# Designing against the subtilisin-like protease fibronectin type-III domain-containing protein (Magnoliopsida)

Target sequence: MAIPSWENLSSNQGPSSFSFNRTVTNVGDANSSYEVEVVEPKRVSVMVKPITLEFTEMNQKKSYQVVFSKEGVGSLEFSEGHIKWYSGSKYEVRSPIAVIFKS

Starting binder: MSEYEKRFKDFAKKELKKDGDYEEIDMKITKDSDYQYTAKVIALSPKTKKIIEFLFYLAIIKDN

Predicted complex (target, then binder):
Amino acid sequence: MAIPSWENLSSNQGPSSFSFNRTVTNVGDANSSYEVEVVEPKRVSVMVKPITLEFTEMNQKKSYQVVFSKEGVGSLEFSEGHIKWYSGSKYEVRSPIAVIFKS
Amino acid sequence: MSEYEKRFKDFAKKELKKDGDYEEIDMKITKDSDYQYTAKVIALSPKTKKIIEFLFYLAIIKDN
Repeated sequence: MAIPSWENLSSNQGPSSFSFNRTVTNVGDANSSYEVEVVEPKRVSVMVKPITLEFTEMNQKKSYQVVFSKEGVGSLEFSEGHIKWYSGSKYEVRSPIAVIFKS
Repeated sequence: MSEYEKRFKDFAKKELKKDGDYEEIDMKITKDSDYQYTAKVIALSPKTKKIIEFLFYLAIIKDN
């Protein structure tokens, strides 16, 4: 499912955590349920709220939040992960995540 | 274009190739804050001929 809207942005200023807010639109089956899978980048905790999005009609909008938190210390470079929303085995929407660590 | 924005664009292009050899039509990168970027990419699937919208995230984390 591809969703064109993502206008509401919020962030925690500073190094400990940040968040992205997303508003998505159901362009698939009217009744559908999506679950989230997260592959966390190294040294970063990723929390998605809520972990399920349920739609009861086409063009219905729902929102979720992705929160990034720094975990521990280590050699600083770059790490990668993603979040994935899936509905059964038929529909899948993947959003890659990049993290740059800066000193 | 900032160094972070350029690196994020390169990351997104690499992911499109890895994910299914998608052909980029348009890419819009938004700086959400000093620590957060989002990329919205419109791409063509060479296999299915469908146009798909992707969303990518970049976080910048300071170590101290």

Every structure described here, and every gain, loss or tie, is a computational estimate and not a laboratory measurement.

## Strand 2 and the start of strand 3

The first variant changed K to R at position 40, on the binder's strand 2. In the starting design, K40 had no steady contact with the target. The modelled interface stayed about the same, so K40 was kept. R40 found no lasting target contact either. The replacement preserved the positive charge, and a longer side chain of the same charge apparently had nothing to grip there.

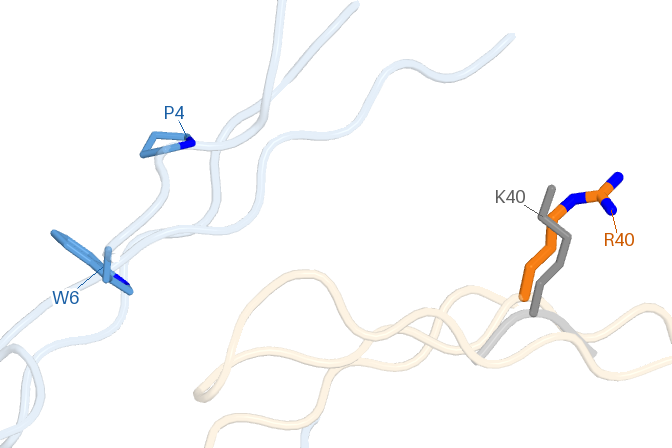
Close-up of K to R at position 40, with the old side chain in gray, the new one in orange and the target's P4 and W6 in blue. Throughout, dashed lines are the polar contacts of just the one model drawn; a bond that most other predictions lack is treated as absent in the text.

Next came F to Q at position 54, early in strand 3. The binder's F54 only grazed the target's R94, leaving a large aromatic ring with little to do. With Q in its place the modelled interface improved, and Q54 was carried forward into the running best. Its side chain made a hydrogen bond to the backbone of the target's R94 and also rested against the target's P96. The likely reason is polarity: an amide can hydrogen-bond to exposed backbone, which a phenyl ring cannot do in the same way.

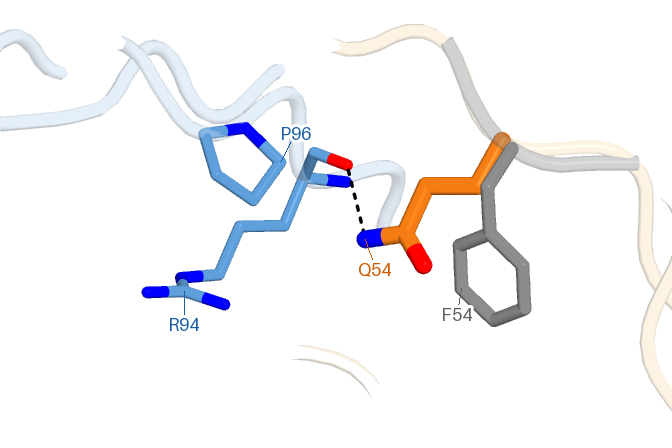
Close-up of F to Q at position 54, with the target's R94 and P96.

Two residues along strand 3, the following variant put M in place of F at position 56. F56 sat against the target's P96. The modelled interface neither gained nor lost noticeably, and F56 stayed. M56 kept the contact with P96, while the backbone of the binder's E15 picked up a hydrogen bond to the target's R94. Both side chains are nonpolar, which probably explains why one could stand in for the other beside a proline.

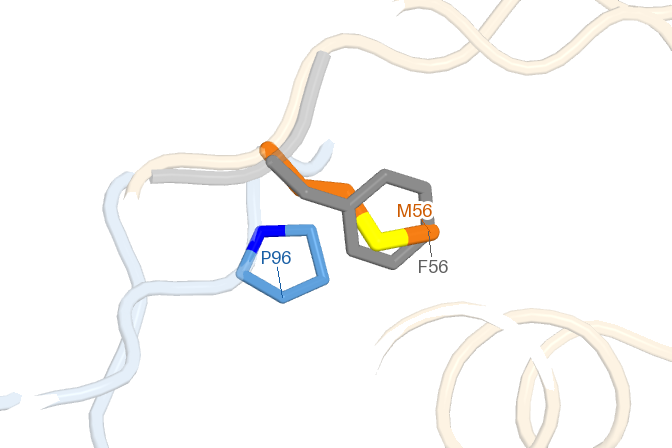
Close-up of F to M at position 56, with the target's P96.

Back on strand 2, a variant replaced Y with F at position 37. Y37 had only a slight contact with the target's F20. Again there was no clear change in the modelled interface, and the running best kept Y37. F37 lay against the target's W6 instead, and the binder's D32 came into contact with F20. The replacement removed a hydroxyl that had made no hydrogen bond to the target in the model, so its loss plausibly cost little.

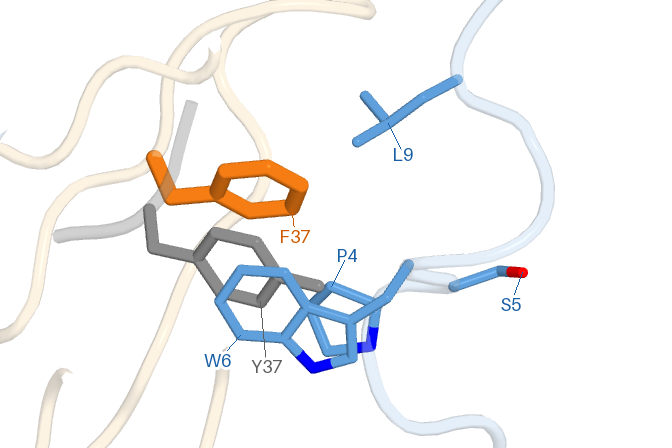
Close-up of Y to F at position 37, with the target's P4, S5, W6 and L9.

## Helix 1 near I100, and the charged edges of strands 2 and 3

On helix 1, the next variant changed R to K at position 7. R7 formed a salt bridge with the target's E77 and lay against the target's I100. The modelled interface came out level with the running best, which retained R7. K7 still covered I100, but its salt bridge with E77 was gone. That bond therefore seems to have contributed little to the prediction, even though K carries the same charge as R.

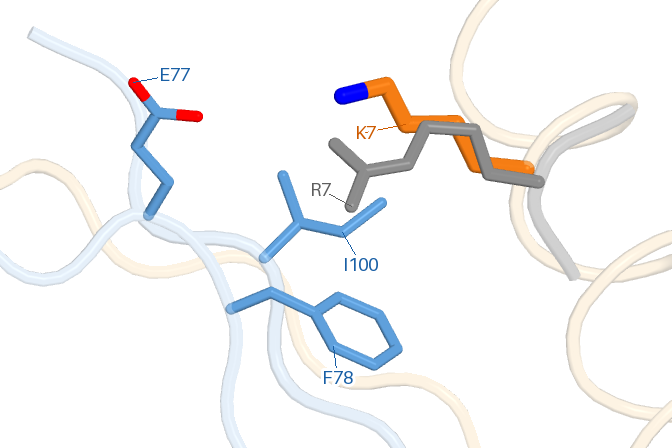
Close-up of R to K at position 7, with the target's E77, F78 and I100.

A double variant then placed D at two positions: K to D at position 40 and K to D at position 62, near the end of strand 3. K40 still had no steady target contact, and K62 was held by a hydrogen bond from its own backbone to the target's K70. The modelled interface improved, and both replacements joined the running best. D40 formed a salt bridge with the target's R22. D62 kept the backbone bond to K70 and touched the target's P15. Elsewhere, the binder's T38 settled against F20 and its Y57 against I83. At position 40, opposite charge is a plausible benefit, since R had brought no gain there. The two replacements were made together, however, so the credit cannot be divided between them.

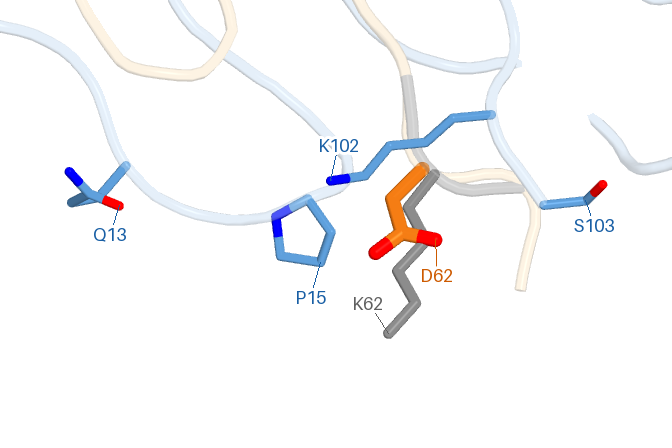
Close-up of K to D at position 62, with the target's Q13, P15, K102 and S103.

## Strand 3 beside R22 and P96, and the start of helix 1

L55, on strand 3, lay along the target's R22 and made a backbone hydrogen bond to the target's S95. The variant here changed L to D at position 55. It left the modelled interface roughly where it was, and L55 remained. D55 formed a salt bridge with R22 and a hydrogen bond to S95. The binder's Y35 moved against G14, Y57 touched R22, and the D62 side chain bonded to the backbone of G14, while T38 lost its contact with F20. One reading is that the new charge pairing was offset by the loss of nonpolar contact.

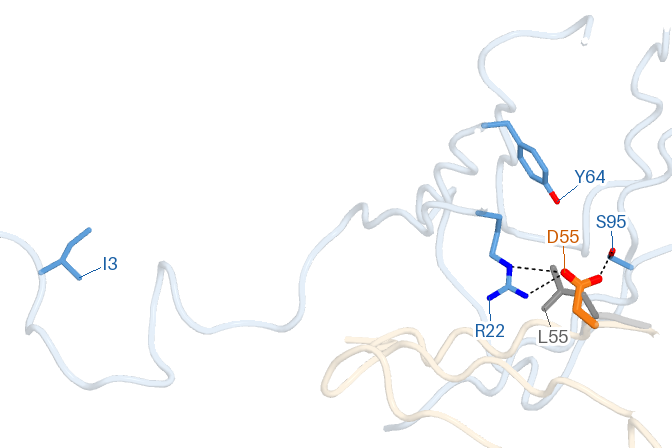
Close-up of L to D at position 55, with the target's I3, R22, Y64 and S95.

The next variant returned to helix 1, with Y to F at position 4. Y4 rested on the target's I100. No meaningful difference appeared in the modelled interface, so Y4 stayed. F4 held the same contact, although the binder's D63 lost its salt bridge with the target's K70. The aromatic ring was retained, and that may be the part of Y4 that matters to I100.

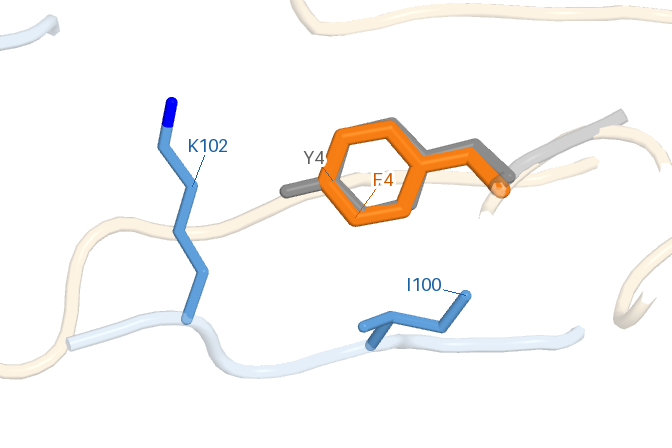
Close-up of Y to F at position 4, with the target's I100 and K102.

Position 56 was then changed again, this time from F to Y, with F56 still seated against the target's P96. The modelled interface deteriorated, and the replacement was dropped. Y56 still touched P96, and the D62 side chain gained a hydrogen bond to the backbone of G14. In exchange, Q54 lost its contact with P96 and D63 its salt bridge with K70. The contacts do not fully settle the matter. The added hydroxyl may suit this nonpolar spot poorly, which would agree with M having been tolerated.

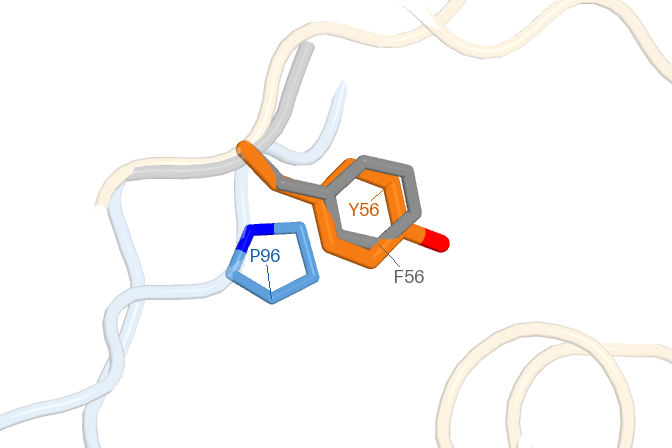
Close-up of F to Y at position 56, with the target's P96.

A second variant at position 4 changed Y to V, removing the ring that lay on I100. The modelled interface was again about equal to the running best, and Y4 was retained. V4 only brushed I100, as expected of a smaller side chain. Y35 gained contact with the target's G14, and the backbone of the binder's N64 formed a hydrogen bond to the target's Q13. These contacts may have made up for the loss, but position 4 looks undemanding in either case.

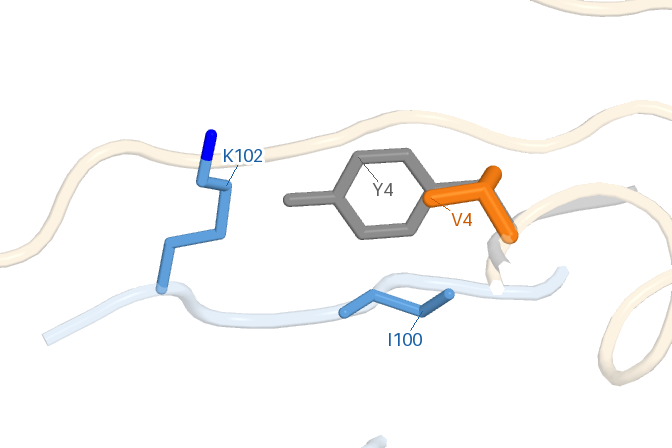
Close-up of Y to V at position 4, with the target's I100 and K102.

## The middle of strand 3, facing F18 and F68

A59 sat in the middle of strand 3, touching the target's F18 and F68, with its backbone hydrogen-bonded to the backbone of A98 and I100. One variant changed A to K at this position. The modelled interface deteriorated, and A59 was kept. K59 preserved all of those contacts and added a side-chain hydrogen bond to the backbone of the target's S17, while the binder's I51 reached the target's M1. Nearby, however, Y35 lost F18, and I61 lost both F18 and V44. A charged side chain among aromatic residues probably cost more than its new hydrogen bond returned.

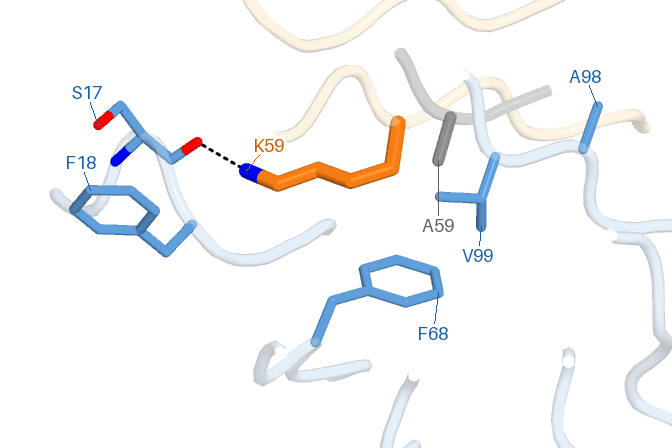
Close-up of A to K at position 59, with the target's S17, F18, F68, A98 and V99.

The same residue was next changed from A to V, starting from the same contacts with F18, F68 and the backbone of A98 and I100. The modelled interface improved, and V59 entered the running best. V59 kept the backbone bonds and touched F20 as well as F18 and F68. D32 also met F20, while I61 lost V44 and D63 lost its salt bridge with K70. The probable reason is size without charge: V offers more nonpolar surface to the target's aromatic residues than A does.

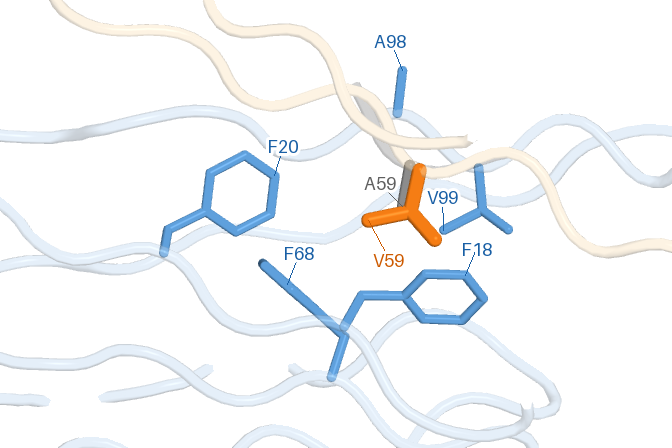
Close-up of A to V at position 59, with the target's F18, F20, F68, A98 and V99.

## Helix 1 beside R94 and E80

Another double variant combined D to Q at position 19, on helix 1, with S to D at position 45, on strand 2. D19 formed a salt bridge with the target's R94, whereas S45 had no steady target contact. The modelled interface was essentially unchanged, and neither replacement was adopted. Q19 made a hydrogen bond to R94, and D45 remained without a lasting contact. A polar but uncharged partner for R94 may be sufficient at position 19, though the pairing prevents a firm verdict on either residue.

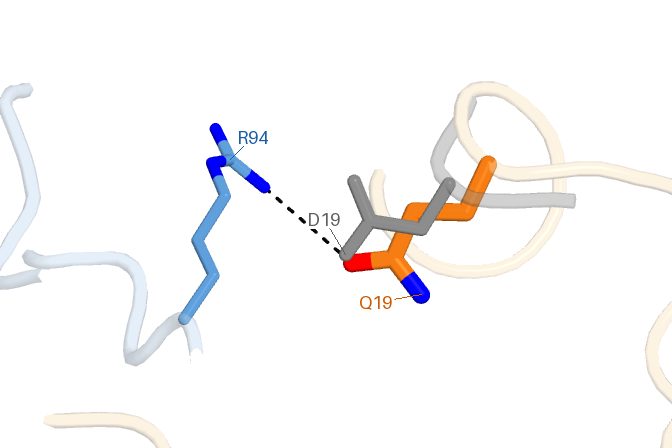
Close-up of D to Q at position 19, with the target's R94.

E15, also on helix 1, had a mixed setting: a salt bridge with the target's R94, contact with P96, and the like charge of E80 close by. The variant changed E to Q. The modelled interface held steady, and E15 stayed in the running best. Q15 made hydrogen bonds to both E80 and R94 and still touched P96, while D63 lost its contact with F101. Relief from the like charge was perhaps balanced by the loss of the salt bridge.

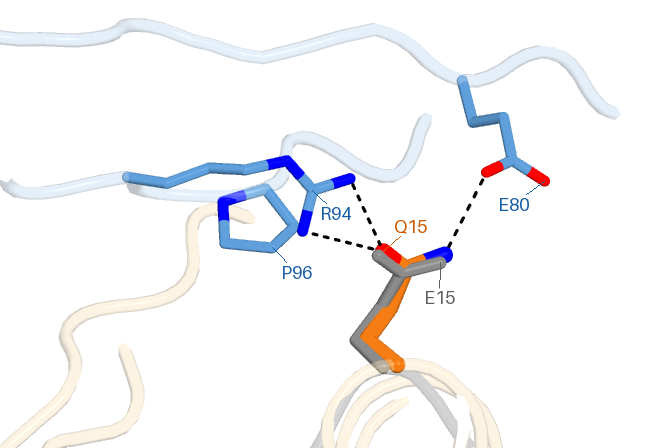
Close-up of E to Q at position 15, with the target's E80, R94 and P96.

## Strands 2 and 3 around F20, and the K102 edge

The next variant paired T to S at position 38 with V to A at position 59. T38 touched the target's F20. V59 covered F18, F20 and F68 and made backbone bonds to A98 and I100. The modelled interface deteriorated, and both original residues were kept. S38 still met F20, but A59 retained only F68 and the backbone bonds. Y57 gained R22, and D63 regained its salt bridge with K70. Lost nonpolar surface at position 59 is the likelier cause, since A to V alone had brought a gain, but a contribution from S38 cannot be excluded.

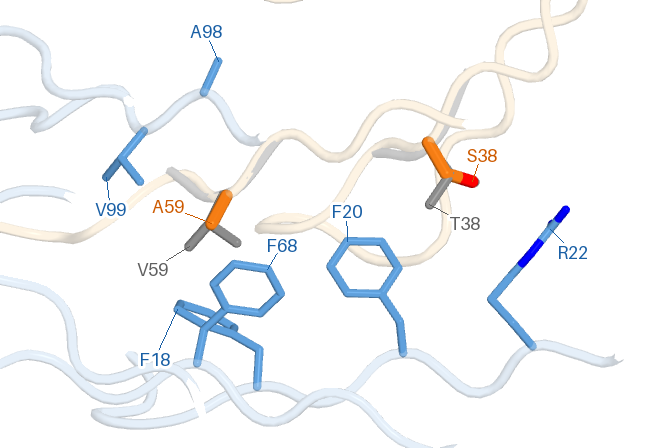
Close-up of V to A at position 59 and T to S at position 38, with the target's F18, F20, R22, F68, A98 and V99.

E to Q at position 15 was then tried again, together with I to V at position 60, on strand 3. E15 had the same contacts with R94, P96 and E80 as before, and I60 lay against the target's K102. The modelled interface showed no clear shift, so E15 and I60 remained. Q15 again bonded to E80 and R94 and touched P96, while V60 only skimmed F18, I100 and K102. Trimming one nonpolar side chain to a slightly smaller one seems to have mattered little at this edge.

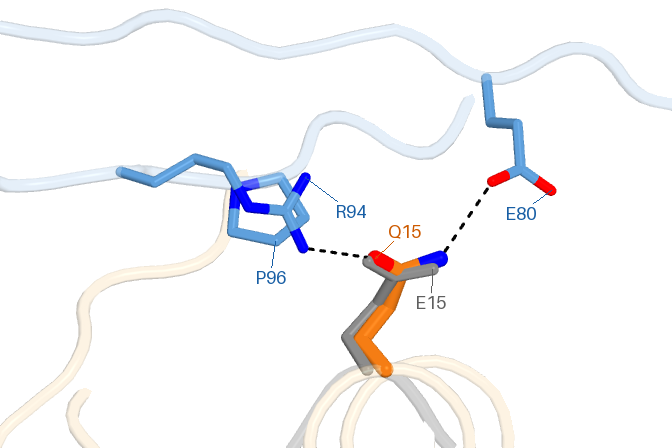
Close-up of E to Q at position 15, with the target's E80, R94 and P96.

## The overall best design

The overall best design carried D40, Q54, V59 and D62. Its modelled interface was far better than that of the starting design, and the predicted pose was a confident one.

Final binder: MSEYEKRFKDFAKKELKKDGDYEEIDMKITKDSDYQYTADVIALSPKTKKIIEQLFYLVIIDDN

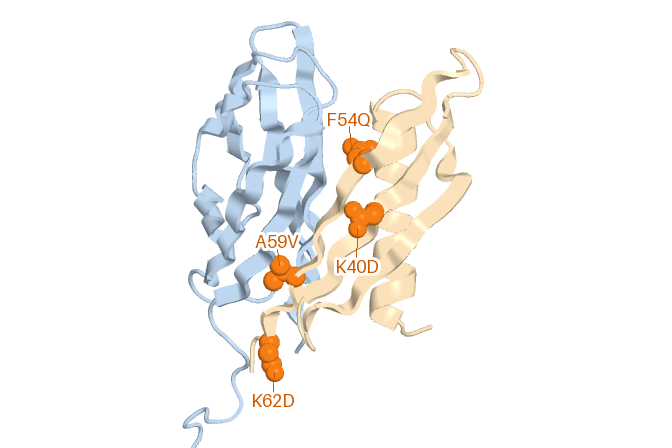
The whole final complex, with the target in pale blue, the binder in pale orange and the side chains that differ from the start as orange spheres.

## What this target wants from a binder

The predictions favor a strand that pairs with the target's edge from P96 to K102. In the final model, the backbones of the binder's Y57, V59, I61 and D63 carry that pairing, while the side chains of Y57, V59 and I61 cover nonpolar surface that includes F18, F20, F68 and F101. Position 59 has the clearest preference: a compact, branched nonpolar side chain, with A weaker and the charged K unfavorable. F11 on helix 1 adds contact with F78, P96 and I97. F11, Y57 and I61 were never replaced, so their importance is inferred from contacts alone.

Next to P96, position 56 favors a purely nonpolar side chain: F and M were level, and Y was worse. Position 54 favors an amide that can reach the backbone of R94. Acids at positions 40 and 62 are favored as a pair; the salt bridge from D40 to R22 offers a reason for the first, while the share owed to D62 remains open.

Other positions are more forgiving. Position 4 accepted Y, F or V, position 7 accepted R or K, position 15 accepted E or Q, and position 55 accepted L or D. Q at position 19 and V at position 60 also appeared tolerable, though each was tried only alongside another replacement.

The predictions advise against placing charge among the aromatic residues around F18, shrinking the side chain at position 59, or adding a hydroxyl beside P96. They also suggest that a new hydrogen bond or salt bridge is no guarantee of a better interface when nonpolar contact is lost in the exchange.